# Reshaping a minibinder against a glutamyl-tRNA reductase dimerisation domain protein

A tryptophan flanked by glutamates marks the binding site on this target, a bacterial tetrapyrrole biosynthesis glutamyl-tRNA reductase dimerisation domain-containing protein. The site also takes in a pair of valines near the end of another helix, and the loop that follows them.

The target sequence: MSEQVLKTLQGVVTDAIEERRGLVVYSRLEPVEIDRLARRVERETIEKVRGLLPASTDDQRVAGLRNRLRRMEEELEQLGGLVDIRDQSRQMQNDEIVWQAFEDIAWMLGIE

The starting design, an 88-residue minibinder: MDIKDLIKKILPNLKKYELKIKKKESEEDKGEWYDVEVELTGYFPGGIEVTRTLKVQVEKNHFPIKVYRIILTLARMIRRYLQRKGLL

Folding the sequences together gives this model.
């Protein structure tokens, strides 16, 4: 994986983690709106990370990152594949699955 | 789902945790907001103890859900520390 791709990935993931923290911890938005914005950040971040990863799997770090995303998707499918916004318990479980994957990805990318 | 179950899911090998929540009415917002401090301490194998704290202002109507989210955020901060130290 090139150093430019690595730095871009680091920026994308760092921005996503910081944006979510701002929404969840510091914003004065309504809880439903926080959930919507957090879901948007999650979806957009996943798409950006996938789009930045090279198609080739010769790089072990790239393979590891793809595998971590695949495990996240498997966990979401086991949760039921559908998140009802009115079900706060399931919403929190879905959020936990995605953000744990982001923290693992940040660690794999060497982000502090 | 119980917050205890979620904390344990975020923090593998967690032996126990301590949670401290302080809230008081904000003087400036006519009693519509709390000033909230949440502290989470996790205890791990090898005598390892990790503490993280957040101070936020929370609207009274959103207090339970916001505190839940703060607790989970603190757990993630602790997990990140453990990952960086190679303790996971």

Nothing here was measured in a laboratory: all structures and all effects on binding were computed. Each variant was built on the best design up to that point, called the working design, and compared with it. All changes were in the binder.

## R84K

R84K left predicted affinity about the same. In the binder's second helix, Arg84 had rested against target Glu112 and hydrogen-bonded to the backbone of target Ile111. Lysine kept the positive charge and the Glu112 contact but lost the hydrogen bond, which apparently mattered little. The starting design remained the working design.

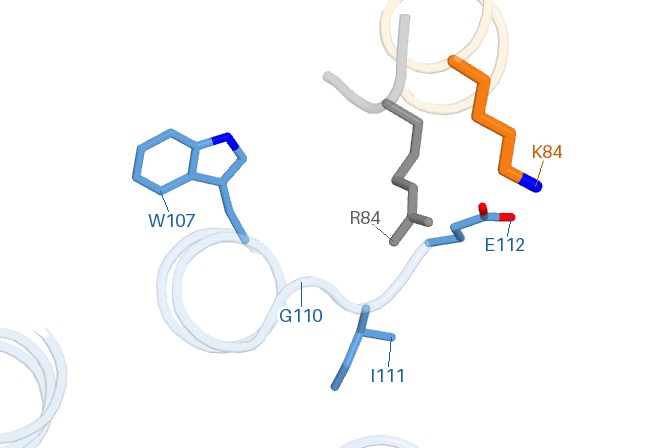
R84K, with the old side chain in gray, the new one in orange, and target Trp107, Ile111 and Glu112 in blue. Each close-up shows one of several predicted models, with close polar atoms joined by dashes; the text counts only contacts that most of the models share.

## I65W and Y68K

Together, I65W and Y68K were predicted to stabilize the complex. The original residues, both in the second helix, had leaned on target Met92. Lys68 kept that contact, while Trp65 reached target Pro31, Ile34 and Gln88. Its broad indole ring plausibly helped by spanning separate target helices, though neither change was tested alone. Both were carried forward.

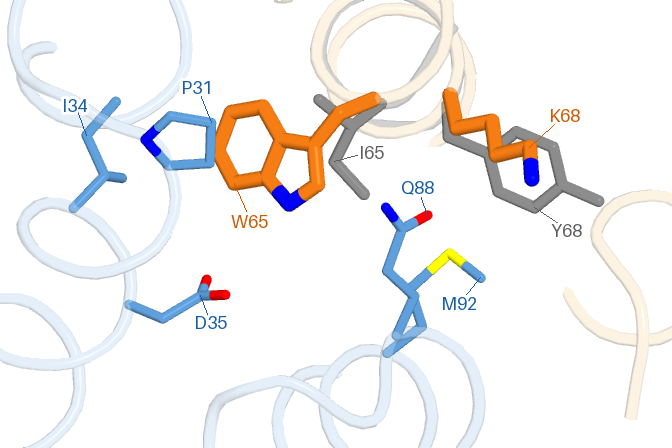
I65W and Y68K beside target Pro31, Ile34, Gln88 and Met92.

## K66A and K68R

Predicted affinity was far lower with K66A and K68R. From the second helix, binder Lys66 had hydrogen-bonded to the backbone of target Val25 and Ser27, which an alanine side chain cannot do. Arginine at 68 preserved the charge, making K66A the likelier cause, but the binder could not be placed reliably enough to check. The pair was discarded.

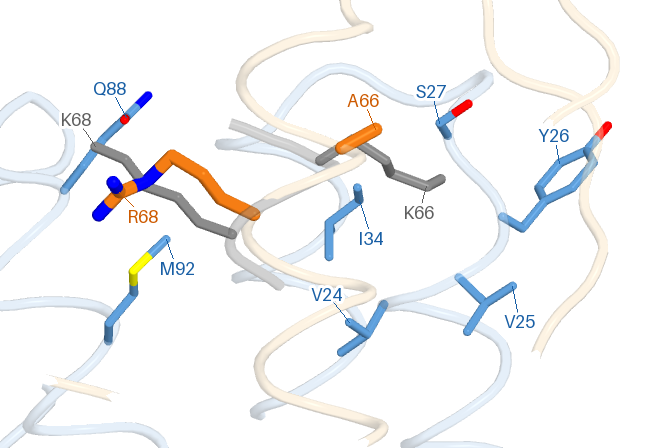
K66A and K68R with target Val25, Ser27, Gln88 and Met92.

## K66Y and R79H

The combination of K66Y and R79H was predicted to destabilize the complex severely, and was dropped. It removed the lysine that engaged the target backbone and, farther along the same binder helix, an arginine that formed salt bridges with target Glu96 and Glu103. Neither tyrosine nor a mostly neutral histidine replaces a positive charge. No dependable bound structure emerged, and either change could have been responsible.

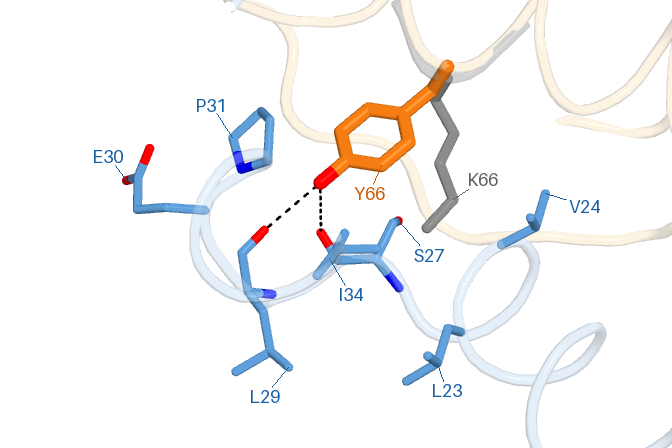
K66Y near target Leu23, Val24, Ser27 and Ile34.

## K9H and Q83W

With K9H and Q83W, predicted affinity hardly moved. Neither Lys9, in the binder's first helix, nor Gln83, in its second, had held a consistent contact in the working design. His9 now touched target Glu96, and Trp83 lay against target Trp107. Added contact at these positions brought no evident benefit, so the changes were not kept.

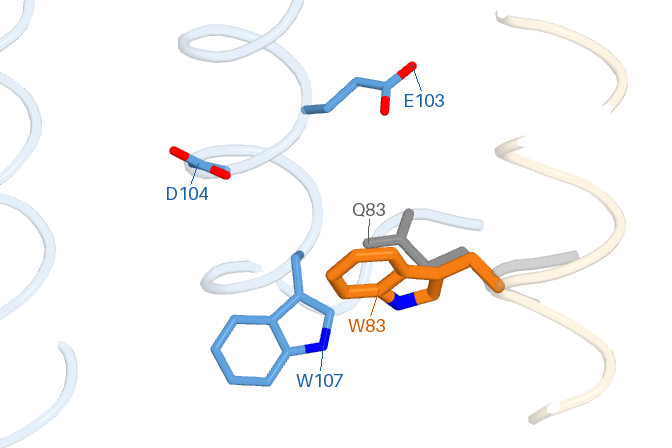
Q83W alongside target Glu103, Asp104 and Trp107.

## R69Q

R69Q gave higher predicted affinity. Arg69, in the second helix, had touched target Val24 and formed a salt bridge with target Asp35. Glutamine kept only the Val24 contact, while binder Arg79 gained a hydrogen bond to target Gln100. A salt bridge does not always repay the cost of stripping water from its charges, so a smaller, neutral side chain may have suited this spot. The change joined the working design.

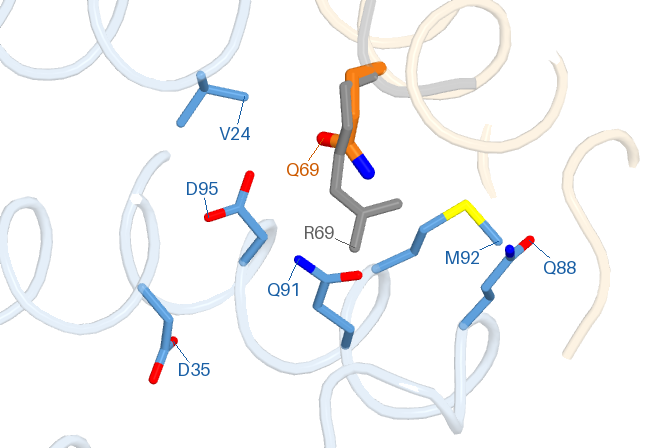
R69Q among target Val24, Asp35, Gln91 and Asp95.

## W33Y and K66S

A large drop in predicted affinity followed W33Y and K66S. On the binder's second strand, Tyr33 lay against target Arg28 as tryptophan had. Ser66, however, lost the lysine's hydrogen bonds to the backbone of target Val24, Val25 and Ser27. Serine can donate a hydrogen bond but was probably too short to reach. Neither change was retained.

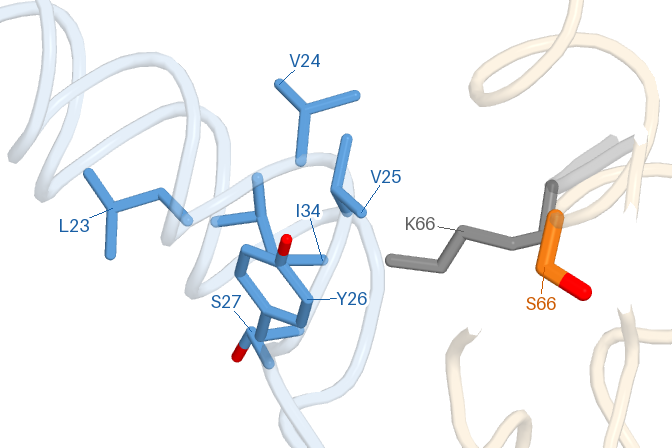
K66S facing target Val24, Val25, Tyr26 and Ser27.

## N61K and R84K

Pairing N61K with R84K was predicted to stabilize the complex. Asn61, early in the second helix, had lacked a regular partner, whereas Lys61 formed a salt bridge with target Glu30. Binder position 84 stayed against target Glu112. Since R84K alone had been neutral in the starting design, the new charge pair was the more likely source of the gain. Both changes entered the working design.

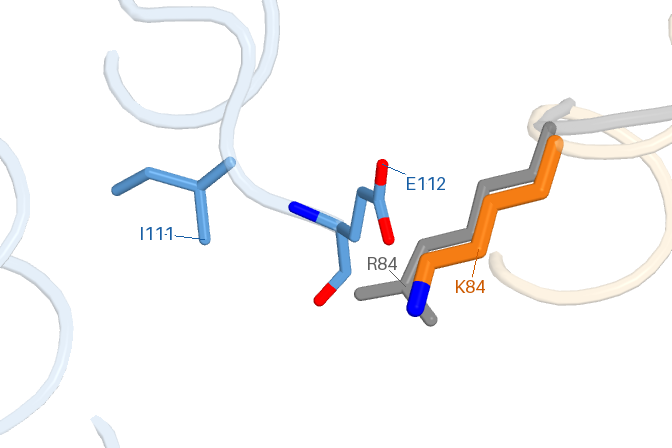
R84K next to target Ile111 and Glu112.

## I70T

Predicted affinity was lower after I70T. Ile70, in the second helix, had only grazed target Val25, and threonine made no lasting contact. Nearby packing shifted too, with binder Val56 losing target Tyr26 and binder Leu54 meeting target Val25. The isoleucine may have supported the binder's own hydrophobic packing, but the contacts did not settle this. Ile70 stayed.

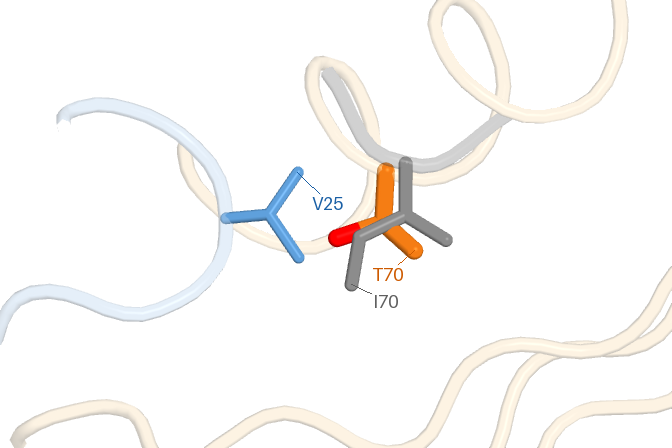
I70T and target Val25.

## A75I and R79K

The variant carrying A75I and R79K had much lower predicted affinity and was set aside. Position 75, in the second helix, did not engage the target with either side chain. Lys79 kept the hydrogen bond to target Gln100 but lost the salt bridges to target Glu96 and Glu103. Arginine's broad guanidinium group can serve several partners more readily than lysine's amine, although crowding by Ile75 could also have contributed.

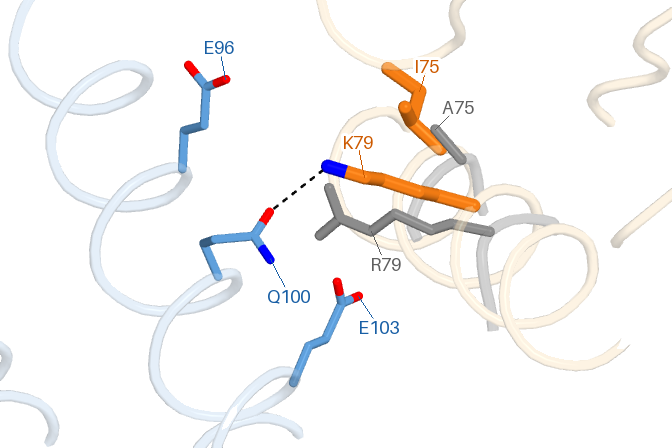
R79K and A75I with target Glu96, Gln100 and Glu103.

## H62N

H62N was predicted neither to stabilize nor to destabilize the complex appreciably. Like histidine, asparagine at this second-helix position hydrogen-bonded to target Glu30 and touched target Pro31. A polar hydrogen-bond donor seemed sufficient, with or without a ring. The working design kept His62.

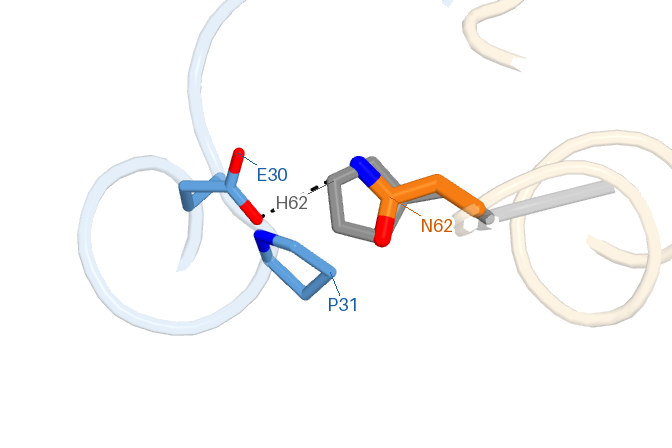
H62N beside target Glu30 and Pro31.

## K66W

On its own, K66W sharply lowered predicted affinity. In the working design, binder Lys66 donated hydrogen bonds to the backbone of target Val24 and Val25. Carbonyl groups exposed at the end of a helix suit a slender side chain with a positive tip, and tryptophan is bulky and neutral. That mismatch remained an inference, because the variant had no trustworthy bound arrangement. Lysine was retained.

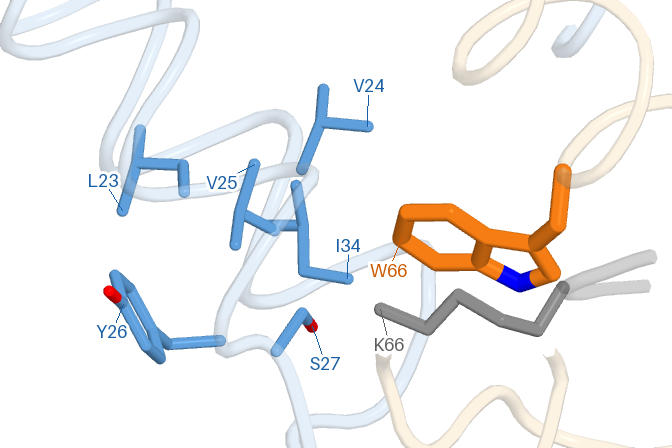
K66W near target Val24, Val25, Ser27 and Ile34.

## W33Y and K66S on the updated working design

W33Y and K66S, now in a binder containing Lys61 and Lys84, were predicted to destabilize the complex greatly. Tyr33 again preserved the contact with target Arg28, while Ser66 failed to hold the backbone of target Val24 and Val25. The salt bridge added at binder position 61 evidently could not compensate, and the pair was again rejected.

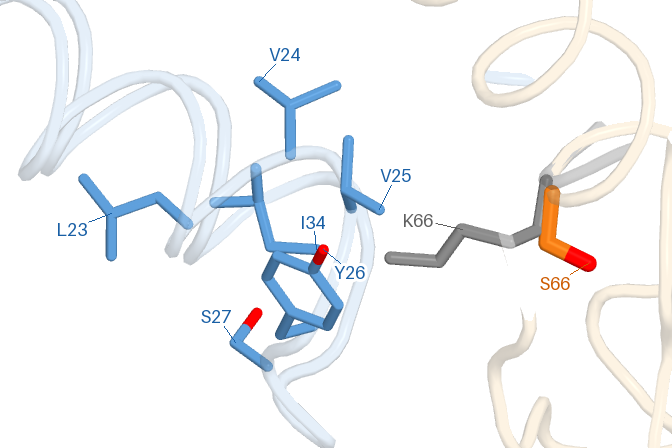
K66S with target Leu23, Val24, Val25 and Ser27.

## M1Y and L6I

Making M1Y and L6I together lowered predicted affinity. At the binder's amino terminus, Tyr1 still touched target Ser89 and Gln93, but Met1's backbone hydrogen bond with Ser89 was gone. In the first helix, Ile6 kept leucine's contact with target Met92 and lost that with Gln93. Either altered shape may have loosened the fit, and neither change was adopted.

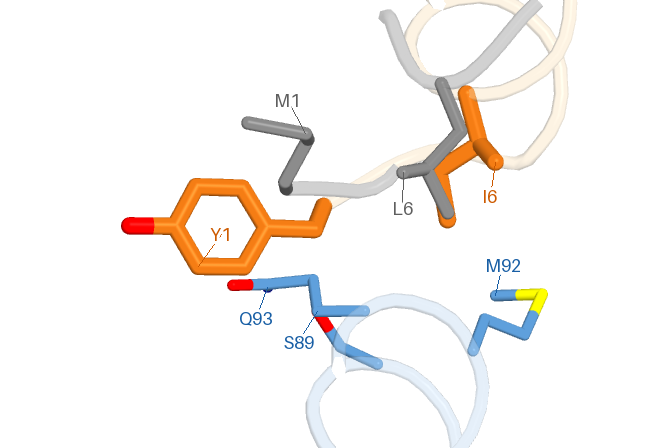
M1Y and L6I by target Ser89, Met92 and Gln93.

## K68E

The charge reversal K68E was predicted to destabilize the complex. Glutamate still lay against target Met92 but lost the lysine's hydrogen bond to target Gln88, and neighboring binder Trp65 let go of target Gln91. A negative charge was probably unwelcome facing a target helix that carries Asp95 and Glu96. Lys68 remained in place.

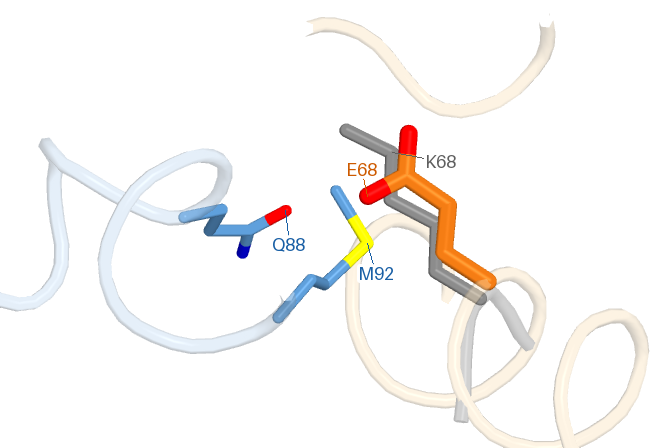
K68E opposite target Gln88 and Met92.

## W65T and R79K

Predicted affinity fell steeply with W65T and R79K. Thr65 hydrogen-bonded to target Gln88 but gave up the tryptophan's contacts with target Pro31, Ile34 and Gln91. Lys79 paired with target Glu103 while losing Glu96 and Gln100. Separate parts of the interface thinned at once, so the loss could not be assigned to one change. The variant was abandoned.

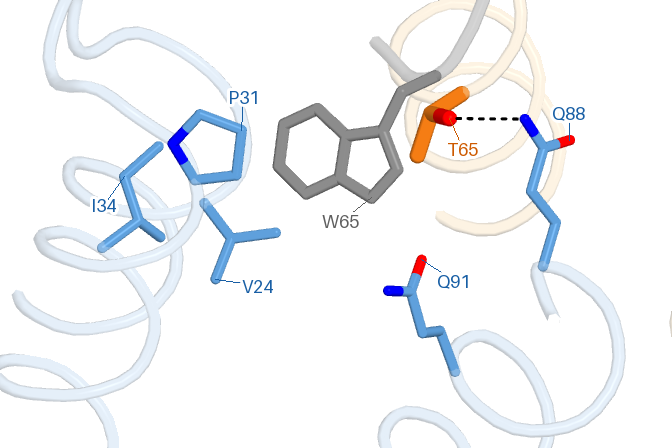
W65T among target Pro31, Ile34, Gln88 and Gln91.

## K68T and K84H

K68T with K84H made no real difference to predicted affinity, and the working design stood. Thr68 stayed against target Met92, and His84 against target Glu112. The hydrogen bond to target Gln88 disappeared here too, which suggested that K68E had suffered more from its negative charge than from losing that bond.

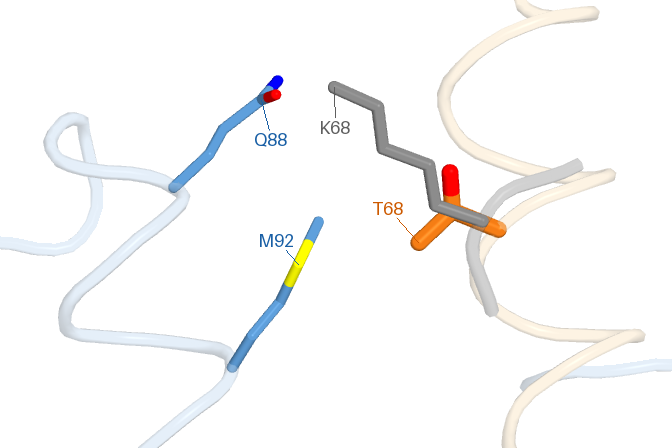
K68T next to target Gln88 and Met92.

## H62D and W65Y

H62D and W65Y were jointly predicted to destabilize the complex by a wide margin. Asp62 lost the histidine's contacts with target Glu30 and Pro31, plausibly through repulsion by the glutamate. Tyr65 touched target Gln88 but no longer covered Pro31, Ile34 or Gln91. Either the added charge or the smaller ring could have done the damage, and both were left out.

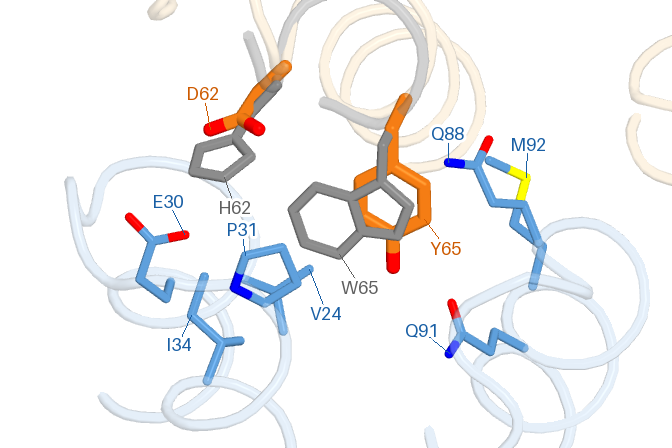
W65Y and H62D with target Glu30, Pro31, Ile34 and Gln88.

## R79N

R79N resulted in far lower predicted affinity. The short, neutral asparagine merely brushed target Trp99 and Glu103, where arginine had formed salt bridges with target Glu96 and Glu103 and a hydrogen bond with Gln100. This single change isolated the importance of binder Arg79 and strengthened the suspicion that replacing it had hurt the earlier paired variants. Arginine was kept.

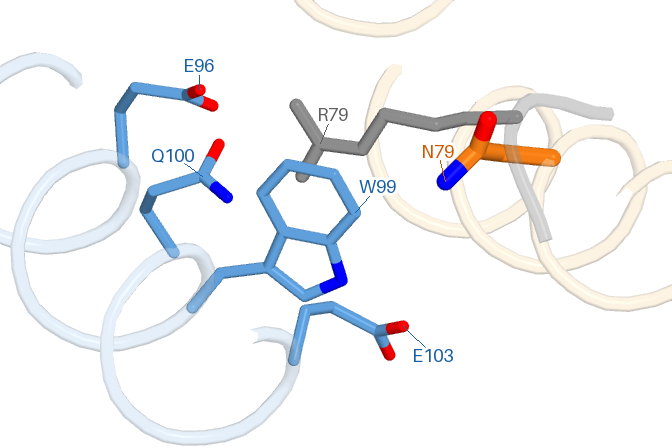
R79N facing target Glu96, Trp99, Gln100 and Glu103.

## The resulting design

The best design overall carried N61K, I65W, Y68K, R69Q and R84K, all in the second helix. Its predicted affinity was far higher than that of the starting design, and its interface was modelled with confidence.

Its sequence: MDIKDLIKKILPNLKKYELKIKKKESEEDKGEWYDVEVELTGYFPGGIEVTRTLKVQVEKKHFPWKVKQIILTLARMIRRYLQKKGLL

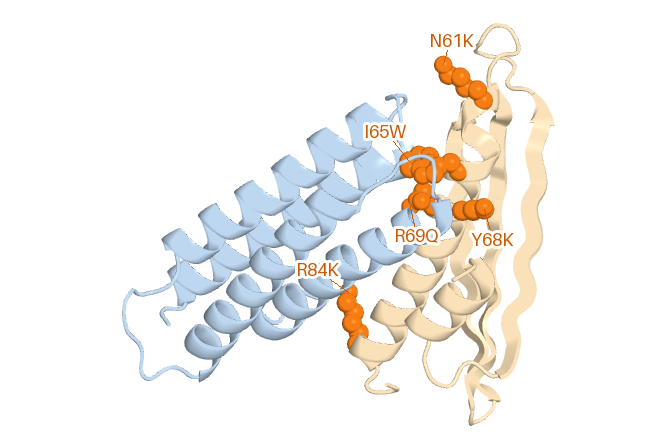
The whole final complex, with the target in pale blue, the binder in pale orange, and the side chains changed by N61K, I65W, Y68K, R69Q and R84K as orange spheres.

## What this target wants from a binder

The predictions favored a binder helix anchored by long, positive side chains: lysine at 66, reaching the backbone of target Val24 and Val25, and arginine at 79, engaging target Glu96, Gln100 and Glu103. Every variant that replaced either had much lower predicted affinity. A broad aromatic group at 65 also appeared valuable, with tryptophan spanning target Pro31, Ile34, Gln88 and Gln91, although that position was never changed alone.

Around these anchors, the predictions favored a positive residue at binder position 61 and a hydrogen-bond donor at 62, both facing target Glu30. They preferred glutamine to arginine at 69 and isoleucine to threonine at 70. Binder position 84 was tolerant, and extra contacts from 9 and 83 added nothing evident.

The changes to avoid, according to the predictions, were those that shortened an anchor or swapped its charge for a ring, and probably those that put an acidic side chain at binder position 62 or 68, against an already acidic target surface.